The target was an acyl carrier protein with the sequence: MPLPQEGATRAAGNAPQARRPRHHHSPRFAFSGEFPIASRPNRSSRHDKDNSLSSTFDRVADIIAETSEIDRAEITPESHTIDDLGIDSLDFLDIVFAIDKEFGIKIPLEKWTQAVNDGEAPTEEYFVLKNLCAKIDELRAAKAG

The starting design was a 77-residue minibinder with the sequence: QSRRSRRRRDREMFLRMNSLFINIKPKYYNGELSVEELAEILKGLSEEEREFLLKLAEYDDPEVAEMVREALERLRQ

Computed backbone of the complex, before any changes:
Amino acid sequence: MPLPQEGATRAAGNAPQARRPRHHHSPRFAFSGEFPIASRPNRSSRHDKDNSLSSTFDRVADIIAETSEIDRAEITPESHTIDDLGIDSLDFLDIVFAIDKEFGIKIPLEKWTQAVNDGEAPTEEYFVLKNLCAKIDELRAAKAG
Amino acid sequence: QSRRSRRRRDREMFLRMNSLFINIKPKYYNGELSVEELAEILKGLSEEEREFLLKLAEYDDPEVAEMVREALERLRQ
């Protein structure tokens, strides 16, 4: 059926109640702020996961695949999140939020945007995944120290 | 229709909306931006742009986010 099943939408009714009729349990599952690790496989890939080789890229790529329904196999370190993967601006923000949670950091979108606007960095420094991951690693190191 | 045009527009929107937030935030803290002035700014934005700005503010600064929500509410009244 056509349009109403963009029904994804619909809940249709919005009952007032005390008051959130329609939040499905809300905030928790819109992003998994609490447990990127909950089901971490312990052994099957342990050598890849136990050391930092479960690299920043792999963790970011998993987030992107989950958030944007992009096939994990299409995501490479050279991928441009918007130009190559087609992630829209709102989804990119959700990915940024998930990255912060996954790595315990705060991505400084303000500073990155200023650097681009001032001509100090090209947008590829932030939108191409290998570069984004290098920035994430810098943020992780700065927070630890 | 063209995927390249859409993707270019998304890059440009992302940067433009972040730049807008960069301009709003210090004005909020300096007392140089009222809810009414913010509502006028938001009036010129699309629904997608308004949603982006609110998400960005909620991510970055809950106090600014509250002002954004208040301004959005003024537009709907």
């Amino acid at each position: 059926m056509p349009l109403p099943q963009e029904g994804a939408t619909r809940a249709a009714g919005n009952a007032p109640q005390a008051r959130r009729p329609r939040h499905h349990h809300s905030p928790r599952f819109a992003f998994s702020g609490e447990f990127p690790i909950a089901s971490r496989p312990n052994r099957s890939s342990r050598h890849d996961k136990d050391n930092s080789l479960s690299s920043t890229f792999d963790r970011v790529a998993d987030i992107i695949a989950e958030t944007s329904e992009i096939d994990r196999a299409e995501i490479t370190p050279e991928s441009h999140t918007i130009d190559d993967l087609g992630i829209d601006s709102l989804d990119f923000l959700d990915i940024v939020f998930a990255i912060d949670k996954e790595f315990g950091i705060k991505i400084p979108l303000e500073k990155w945007t200023q650097a681009v606007n001032d001509g100090e960095a090209p947008t590829e420094e932030y939108f191409v995944l290998k570069n984004l991951c290098a920035k994430i690693d810098e943020l992780r190191a700065a927070k630890a120290g | 229709q063209s995927r390249r045009s859409r993707r270019r527009r998304d890059r440009e929107m992302f940067l433009r909306m972040n730049s807008l937030f960069i301009n709003i935030k210090p004005k909020y803290y300096n007392g140089e931006l009222s809810v009414e002035e913010l509502a006028e700014i938001l009036k010129g934005l699309s629904e997608e742009e308004r949603e982006f700005l609110l998400k960005l503010a909620e991510y970055d600064d809950p106090e600014v986010a509250e002002m954004v929500r208040e301004a959005l509410e003024r537009l709907r009244q």

The site was a mostly helical surface of the target between His80 and Phe127, mixing hydrophobic and acidic side chains. Binder helix 1 ran from target Ile82 and Asp83, past Ser89 and Phe92, to Glu110, Thr113 and Asn117. Binder helix 3 lay along target Leu90, Leu93 and Phe97 and reached the loop carrying Lys106 and Ile107. Residues numbered 80 or above always belong to the target.

All structures and outcomes were computed, and none was checked by experiment. Each mutant was built from and compared with the current lead, initially the starting design.

R7T shortened binder Arg7 in helix 1, which lay against target Ile82, Asp83 and Gly86 and hydrogen-bonded to the Asp83 backbone. Predicted affinity was about the same, and the change was not kept. Thr7 still touched Ile82 and formed a hydrogen bond with Asp83, which may have made up for its shorter reach.

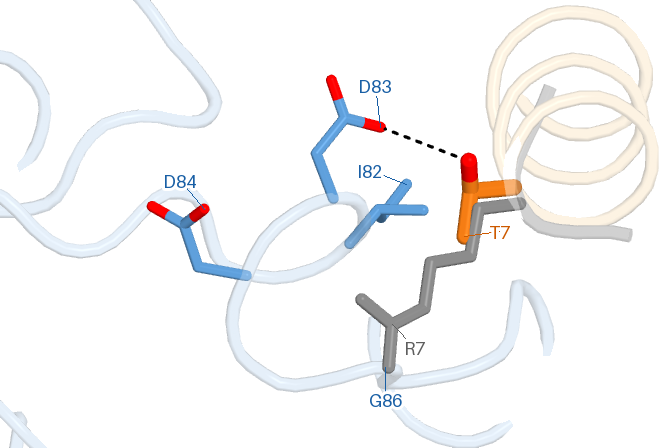
R7T is shown with the old side chain in gray, the new one in orange, and target Ile82, Asp83, Asp84 and Gly86 in blue. Only one of the repeated predictions is pictured each time, with dashes for its possible hydrogen bonds; the text follows the consensus of the predictions, so the two can differ.

L15F/S19N altered binder Leu15, which touched target Val116, and Ser19, which hydrogen-bonded to target Asn117. Predicted affinity was higher, and this mutant became the current lead. Phe15 reached Thr123 and Phe127 as well as Val116, while Asn19 kept the bond to Asn117. Either broader packing by the ring or a better-placed polar group could have helped, since the two changes were made together.

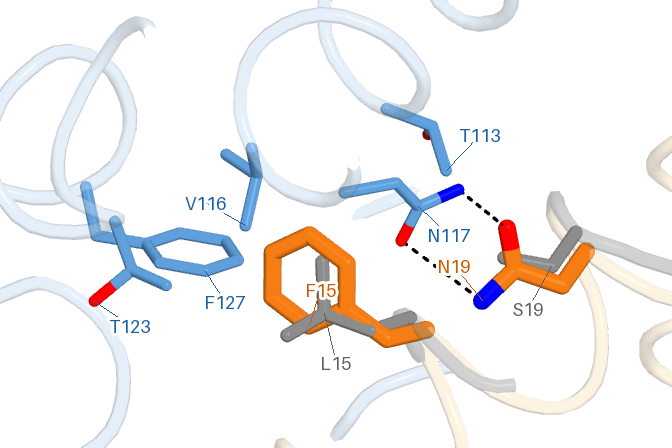
L15F/S19N is shown with target Thr113, Val116, Asn117, Thr123 and Phe127.

R8E reversed the charge of binder Arg8, a helix 1 residue without lasting target contact. It made no appreciable difference to predicted affinity and was dropped. Glu8 also stayed clear of the target, which probably explains why its charge mattered little.

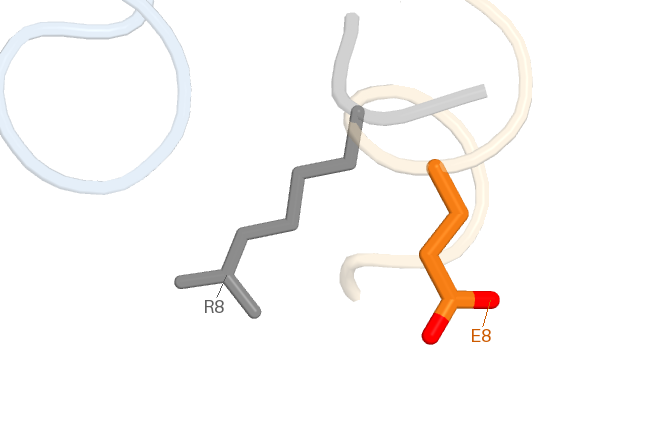
R8E is shown with the old binder overlaid on the new pose and no target residue near enough to draw.

D60Y replaced binder Asp60 in helix 3, whose negative charge sat close to that of target Glu110. The change was predicted to stabilize the complex and was carried forward. Tyr60 rested against target Lys106 and Leu109 and hydrogen-bonded to the Ile107 backbone. Neighboring binder Tyr59 gave up its contacts with Val96, Ile107 and Leu109, while binder Phe14 gained contact with Leu109. The benefit plausibly came from relieving repulsion and fitting an aromatic ring against the loop.

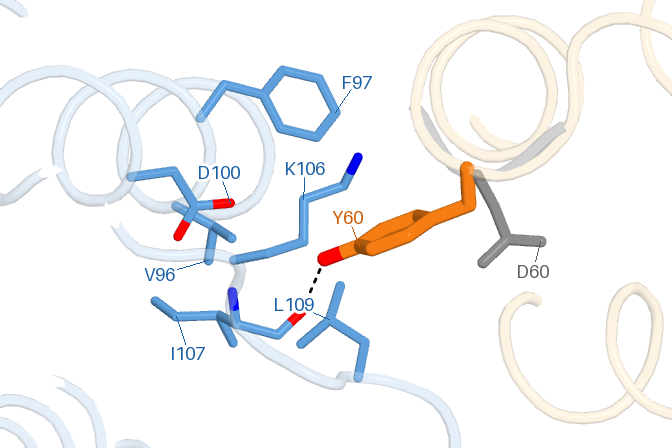
D60Y is shown with target Val96, Phe97, Asp100, Lys106, Ile107 and Leu109, with the old binder overlaid on the new pose.

R6W/R11E changed binder Arg6, which had no persistent partner, and Arg11, which touched target His80, Ile82 and Phe127 and formed a salt bridge with Asp83. Predicted affinity stayed level, so neither change was retained. Trp6 only grazed Ile82. Glu11 lost the salt bridge but remained against Ile82 and Phe127 and hydrogen-bonded to target Thr123, suggesting that the charge pair was replaceable.

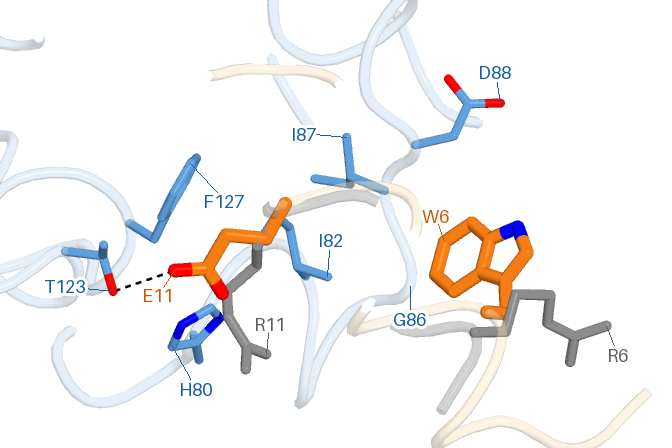
R6W/R11E is shown with target His80, Ile82, Gly86, Ile87, Asp88, Thr123 and Phe127.

D10H replaced binder Asp10, which lay against target Asp88 and hydrogen-bonded through its backbone to Ser89. The mutant roughly matched the current lead in predicted affinity and was set aside. His10 added hydrogen bonds to the Ser89 side chain and backbone, but binder Phe14 lost its packing against that serine. The gain and the loss may have offset each other.

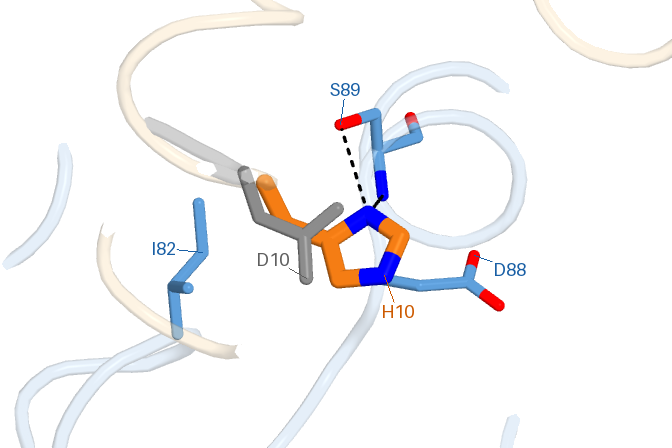
D10H is shown with target Ile82, Asp88 and Ser89.

N18T placed a branched side chain at binder Asn18, which touched target Thr113. Predicted affinity was essentially unchanged, and Asn18 stayed. Thr18 made the same contact, and binder Phe21 came against target Glu110. Either small polar residue appeared adequate here.

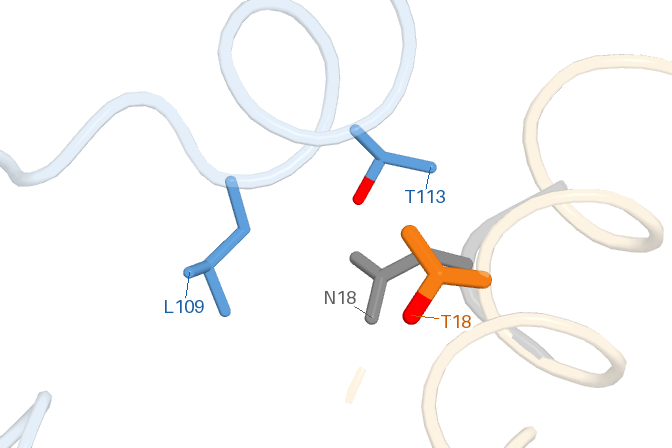
N18T is shown with target Leu109 and Thr113.

F52L removed the aromatic ring of binder Phe52, which sat in helix 3 against target Ser89, Leu90 and Leu93. Predicted affinity was far lower, and the mutant was rejected. Leu52 still met Ser89 and Leu90 but no longer reached Leu93. The binder also shifted on the target, and its Tyr60 lost contact with Lys106. Hydrophobicity alone seemed insufficient, with the larger, flat ring probably needed to seat helix 3.

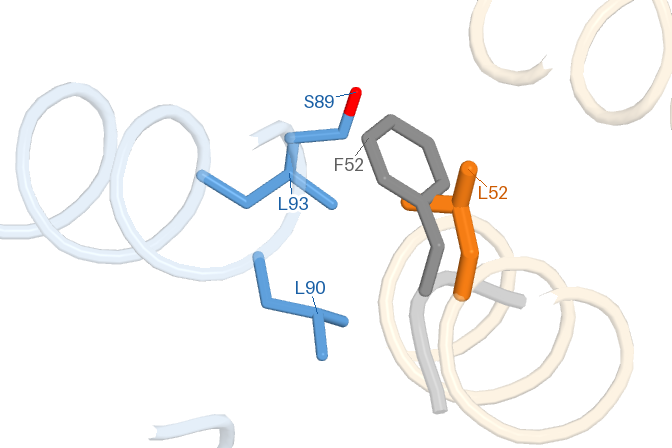
F52L is shown with target Ser89, Leu90 and Leu93.

M13L/F15L changed binder Met13, which brushed target Ser89, and restored leucine at Phe15, which contacted target Thr113, Val116, Thr123 and Phe127. The pair had little effect on predicted affinity and was not adopted. Leu13 remained marginal, and Leu15 only skimmed Thr113 and Thr123. The ring at position 15 thus looked dispensable, hinting that Asn19 had contributed to the earlier gain, although no mutant isolated it.

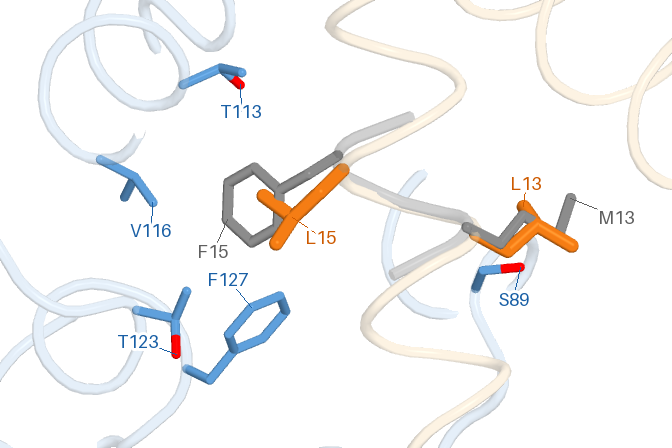
M13L/F15L is shown with target Ser89, Thr113, Val116, Thr123 and Phe127.

Y59M/Y60E replaced the adjacent tyrosines of binder helix 3. Tyr59 touched target Phe97, Asp100 and Lys106 and hydrogen-bonded to Asp100, while Tyr60 engaged Lys106, Leu109 and the Ile107 backbone. Together the changes were predicted to destabilize the complex, and both tyrosines stayed. Met59 lay against Leu93, Val96 and Phe97. Glu60 formed a salt bridge with Lys106, which apparently did not make up for the lost aromatic packing and hydrogen bonds.

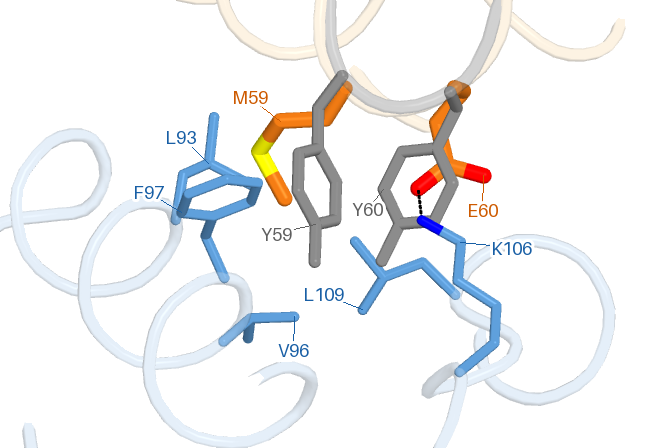
Y59M/Y60E is shown with target Leu93, Val96, Phe97, Lys106 and Leu109, with the old binder overlaid on the new pose.

R7G/Y59M combined the same replacement of binder Tyr59 with removal of the Arg7 side chain from beside target Ile82 and Asp83. Predicted affinity was comparable to that of the current lead, which was retained. The pose moved, Gly7 made only faint contact, and Met59 again found Leu93, Val96 and Phe97. Because methionine was tolerated here, Y60E was the likelier cause of the preceding loss, consistent with tyrosine having outperformed aspartate at position 60.

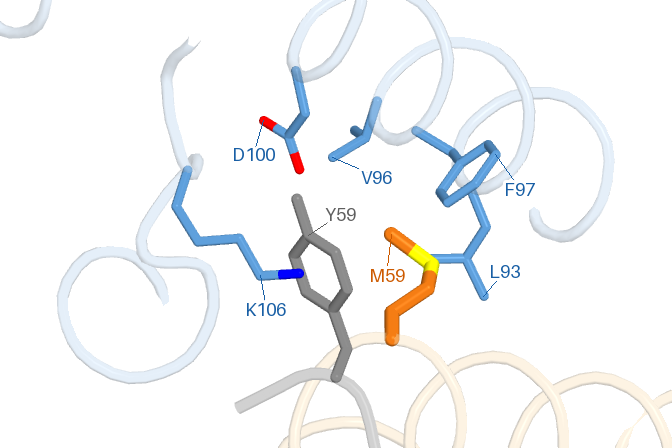
Y59M is shown with target Leu93, Val96, Phe97, Asp100 and Lys106.

E48N neutralized binder Glu48 in helix 3, which touched target Leu90 and lay near the similarly charged Asp88. No clear change in predicted affinity followed, and Glu48 was kept. Asn48 preserved the Leu90 contact without the repulsion, suggesting that this repulsion had cost little.

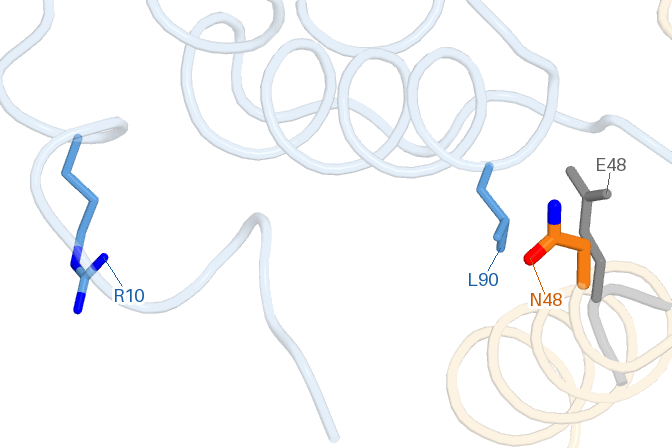
E48N is shown with target Arg10 and Leu90.

R11M/F15M put methionine at binder Arg11, the salt-bridge partner of target Asp83, and at Phe15, which spanned target Thr113, Val116, Thr123 and Phe127. Predicted affinity held steady, and the mutant was not pursued. Met11 touched Ile82 and Phe127, while Met15 retained only Thr113 and Val116. Once more, neither the salt bridge nor the ring appeared essential.

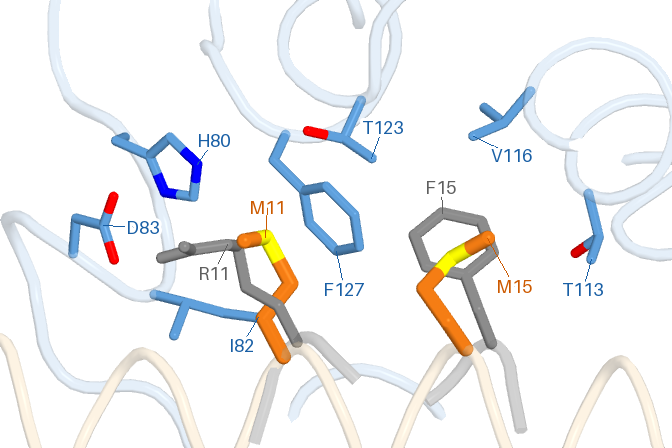
R11M/F15M is shown with target His80, Ile82, Asp83, Thr113, Val116, Thr123 and Phe127.

E47Y introduced an aromatic residue at binder Glu47, a helix 3 position with no consistent target contact. The change was predicted to be neutral and was left out. Tyr47 found no stable partner either, so its ring presumably added nothing to the interface.

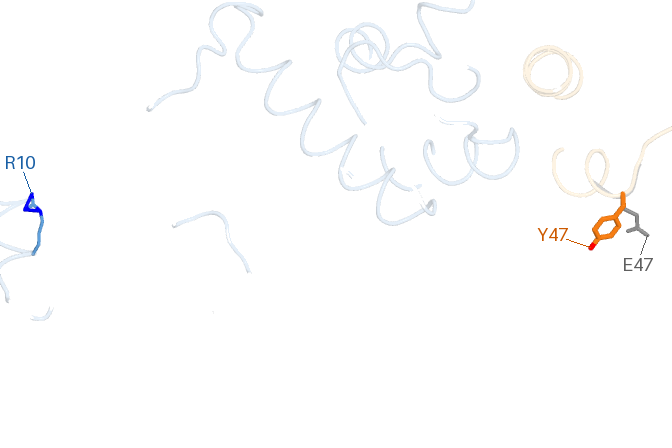
E47Y is shown with target Arg10.

N19D placed a negative charge at binder Asn19, which hydrogen-bonded to target Asn117. Predicted affinity was similar, and Asn19 remained. Asp19 kept the bond, while binder Phe14 gained contacts with target Ser89 and Leu93, and Phe15 with target Tyr126. Aspartate resembles asparagine in shape and also accepts hydrogen bonds, which may explain the tolerance.

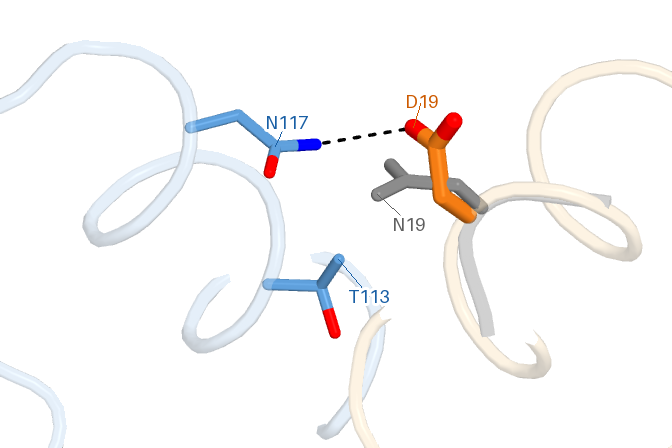
N19D is shown with target Thr113 and Asn117.

F15Y/F52Q made two binder positions more polar: Phe15, against target Thr113, Val116, Thr123 and Phe127, and Phe52, against target Ser89, Leu90 and Leu93. This mutant had lower predicted affinity and was discarded. Tyr15 lost Phe127 but hydrogen-bonded to Asn117. Gln52 kept the old neighbors and hydrogen-bonded to Ser89, while binder Asp10 lost its backbone bond to that serine. Given the earlier sensitivity of position 52, a polar amide beside the target leucines was the likelier cause, though Tyr15 could not be excluded.

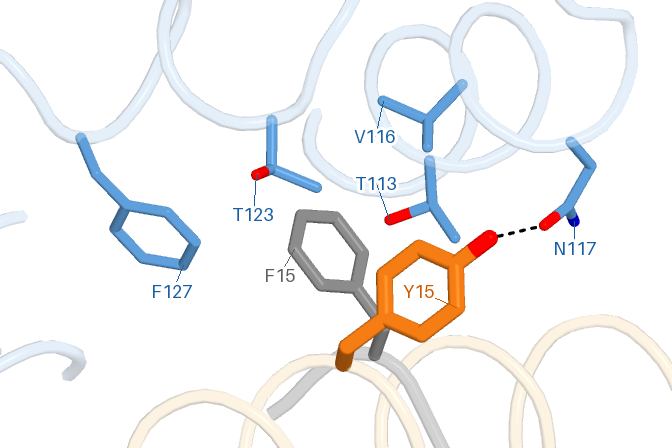
F15Y is shown with target Thr113, Val116, Asn117, Thr123 and Phe127.

E47M substituted a flexible hydrophobic side chain for binder Glu47, which lacked a regular partner on the target. Predicted affinity hardly moved, and the current lead stood. Although the pose shifted, Met47 made no lasting contact, again suggesting a position outside the working interface.

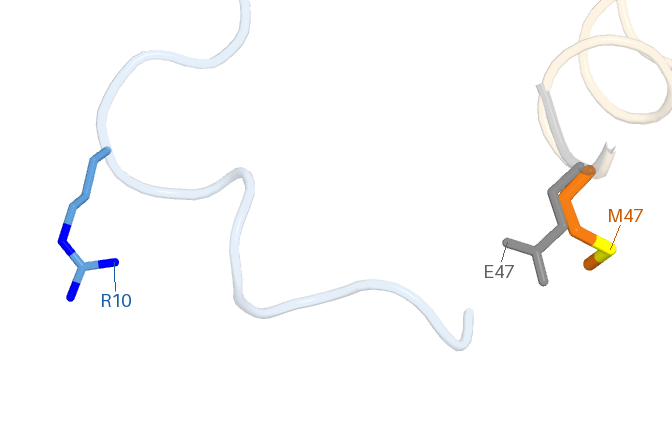
E47M is shown with target Arg10.

D10Q exchanged binder Asp10, beside target Asp88 and backbone-bonded to Ser89, for a longer, neutral amide. Predicted affinity was higher, making this mutant the current lead. Gln10 kept those contacts and added hydrogen bonds to the Ser89 side chain and backbone. Histidine had made similar bonds and also removed the negative charge without benefit, so these features alone did not explain the gain. The difference may have lain in binder Phe14, which here kept its packing against Ser89 and gained a backbone hydrogen bond to it.

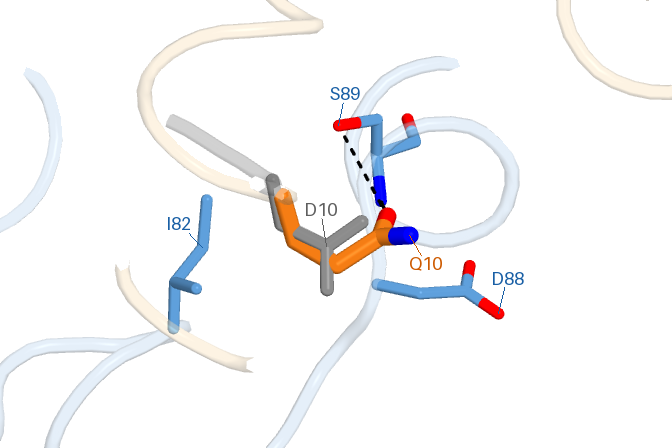
D10Q is shown with target Ile82, Asp88 and Ser89.

N19H/E51M changed binder Asn19, hydrogen-bonded to target Asn117, and Glu51, which rested on target Leu90. The pair was predicted to destabilize the complex and was not kept. His19 lost the hydrogen bond and only brushed Thr113 and Asn117, and Met51 scarcely reached Leu90. Binder Phe14 also lost its bond to Ser89, although Lys55 gained packing against the target. Serine, asparagine and aspartate at position 19 had all bonded to Asn117, making that loss a plausible cause, but the two changes were not tested separately.

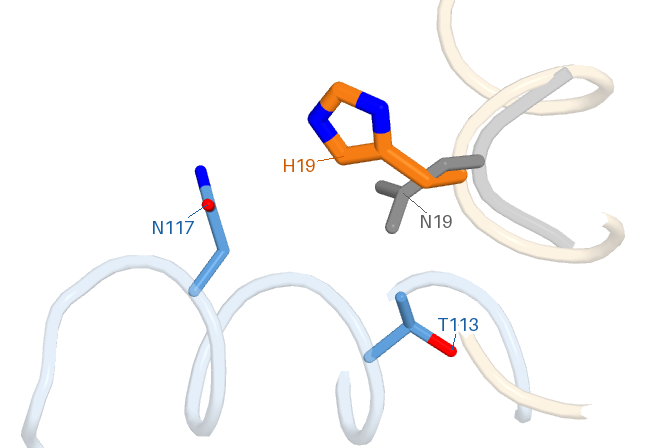
N19H is shown with target Thr113 and Asn117.

The best design overall carried D10Q/L15F/S19N/D60Y and had a confidently modelled interface, with far higher predicted affinity than the starting design. Its sequence was: QSRRSRRRRQREMFFRMNNLFINIKPKYYNGELSVEELAEILKGLSEEEREFLLKLAEYYDPEVAEMVREALERLRQ

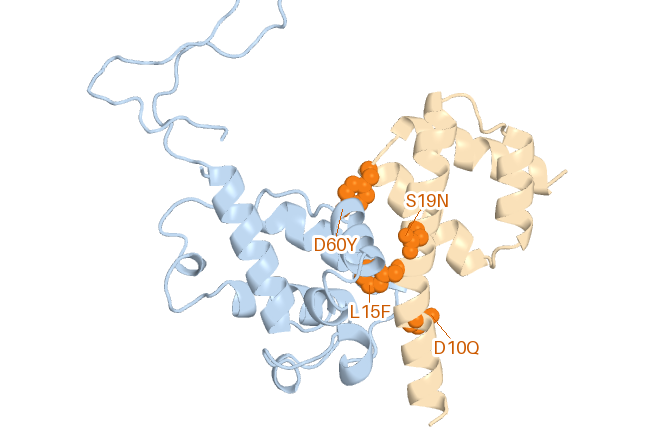
The whole final complex is shown with the target in pale blue, the binder in pale orange, and side chains that differ from the start as orange spheres.

Taken together, the predictions favored a binder with aromatic anchors on helix 3: phenylalanine at position 52 against target Ser89, Leu90 and Leu93, and tyrosine at position 60 against target Lys106, Ile107 and Leu109. On helix 1 they favored glutamine at position 10, hydrogen-bonded to target Ser89, and probably a compact polar residue at position 19 that could bond to target Asn117. Binder Phe14 on the hydrophobic patch around target Phe92, and the salt bridges from binder Lys25 and Lys55 to target Glu110 and Asp94, were part of the interface but were never varied.

Binder positions 7, 11, 15, 18, 48 and 59 accepted alternatives, and changes at the peripheral positions 6, 8, 13 and 47 brought no predicted gain. The predictions argued most strongly against shrinking binder Phe52 to leucine. They also disfavored an acidic residue at position 60 and, on the less certain evidence of paired changes, a polar residue at position 52 or histidine at 19 combined with methionine at 51.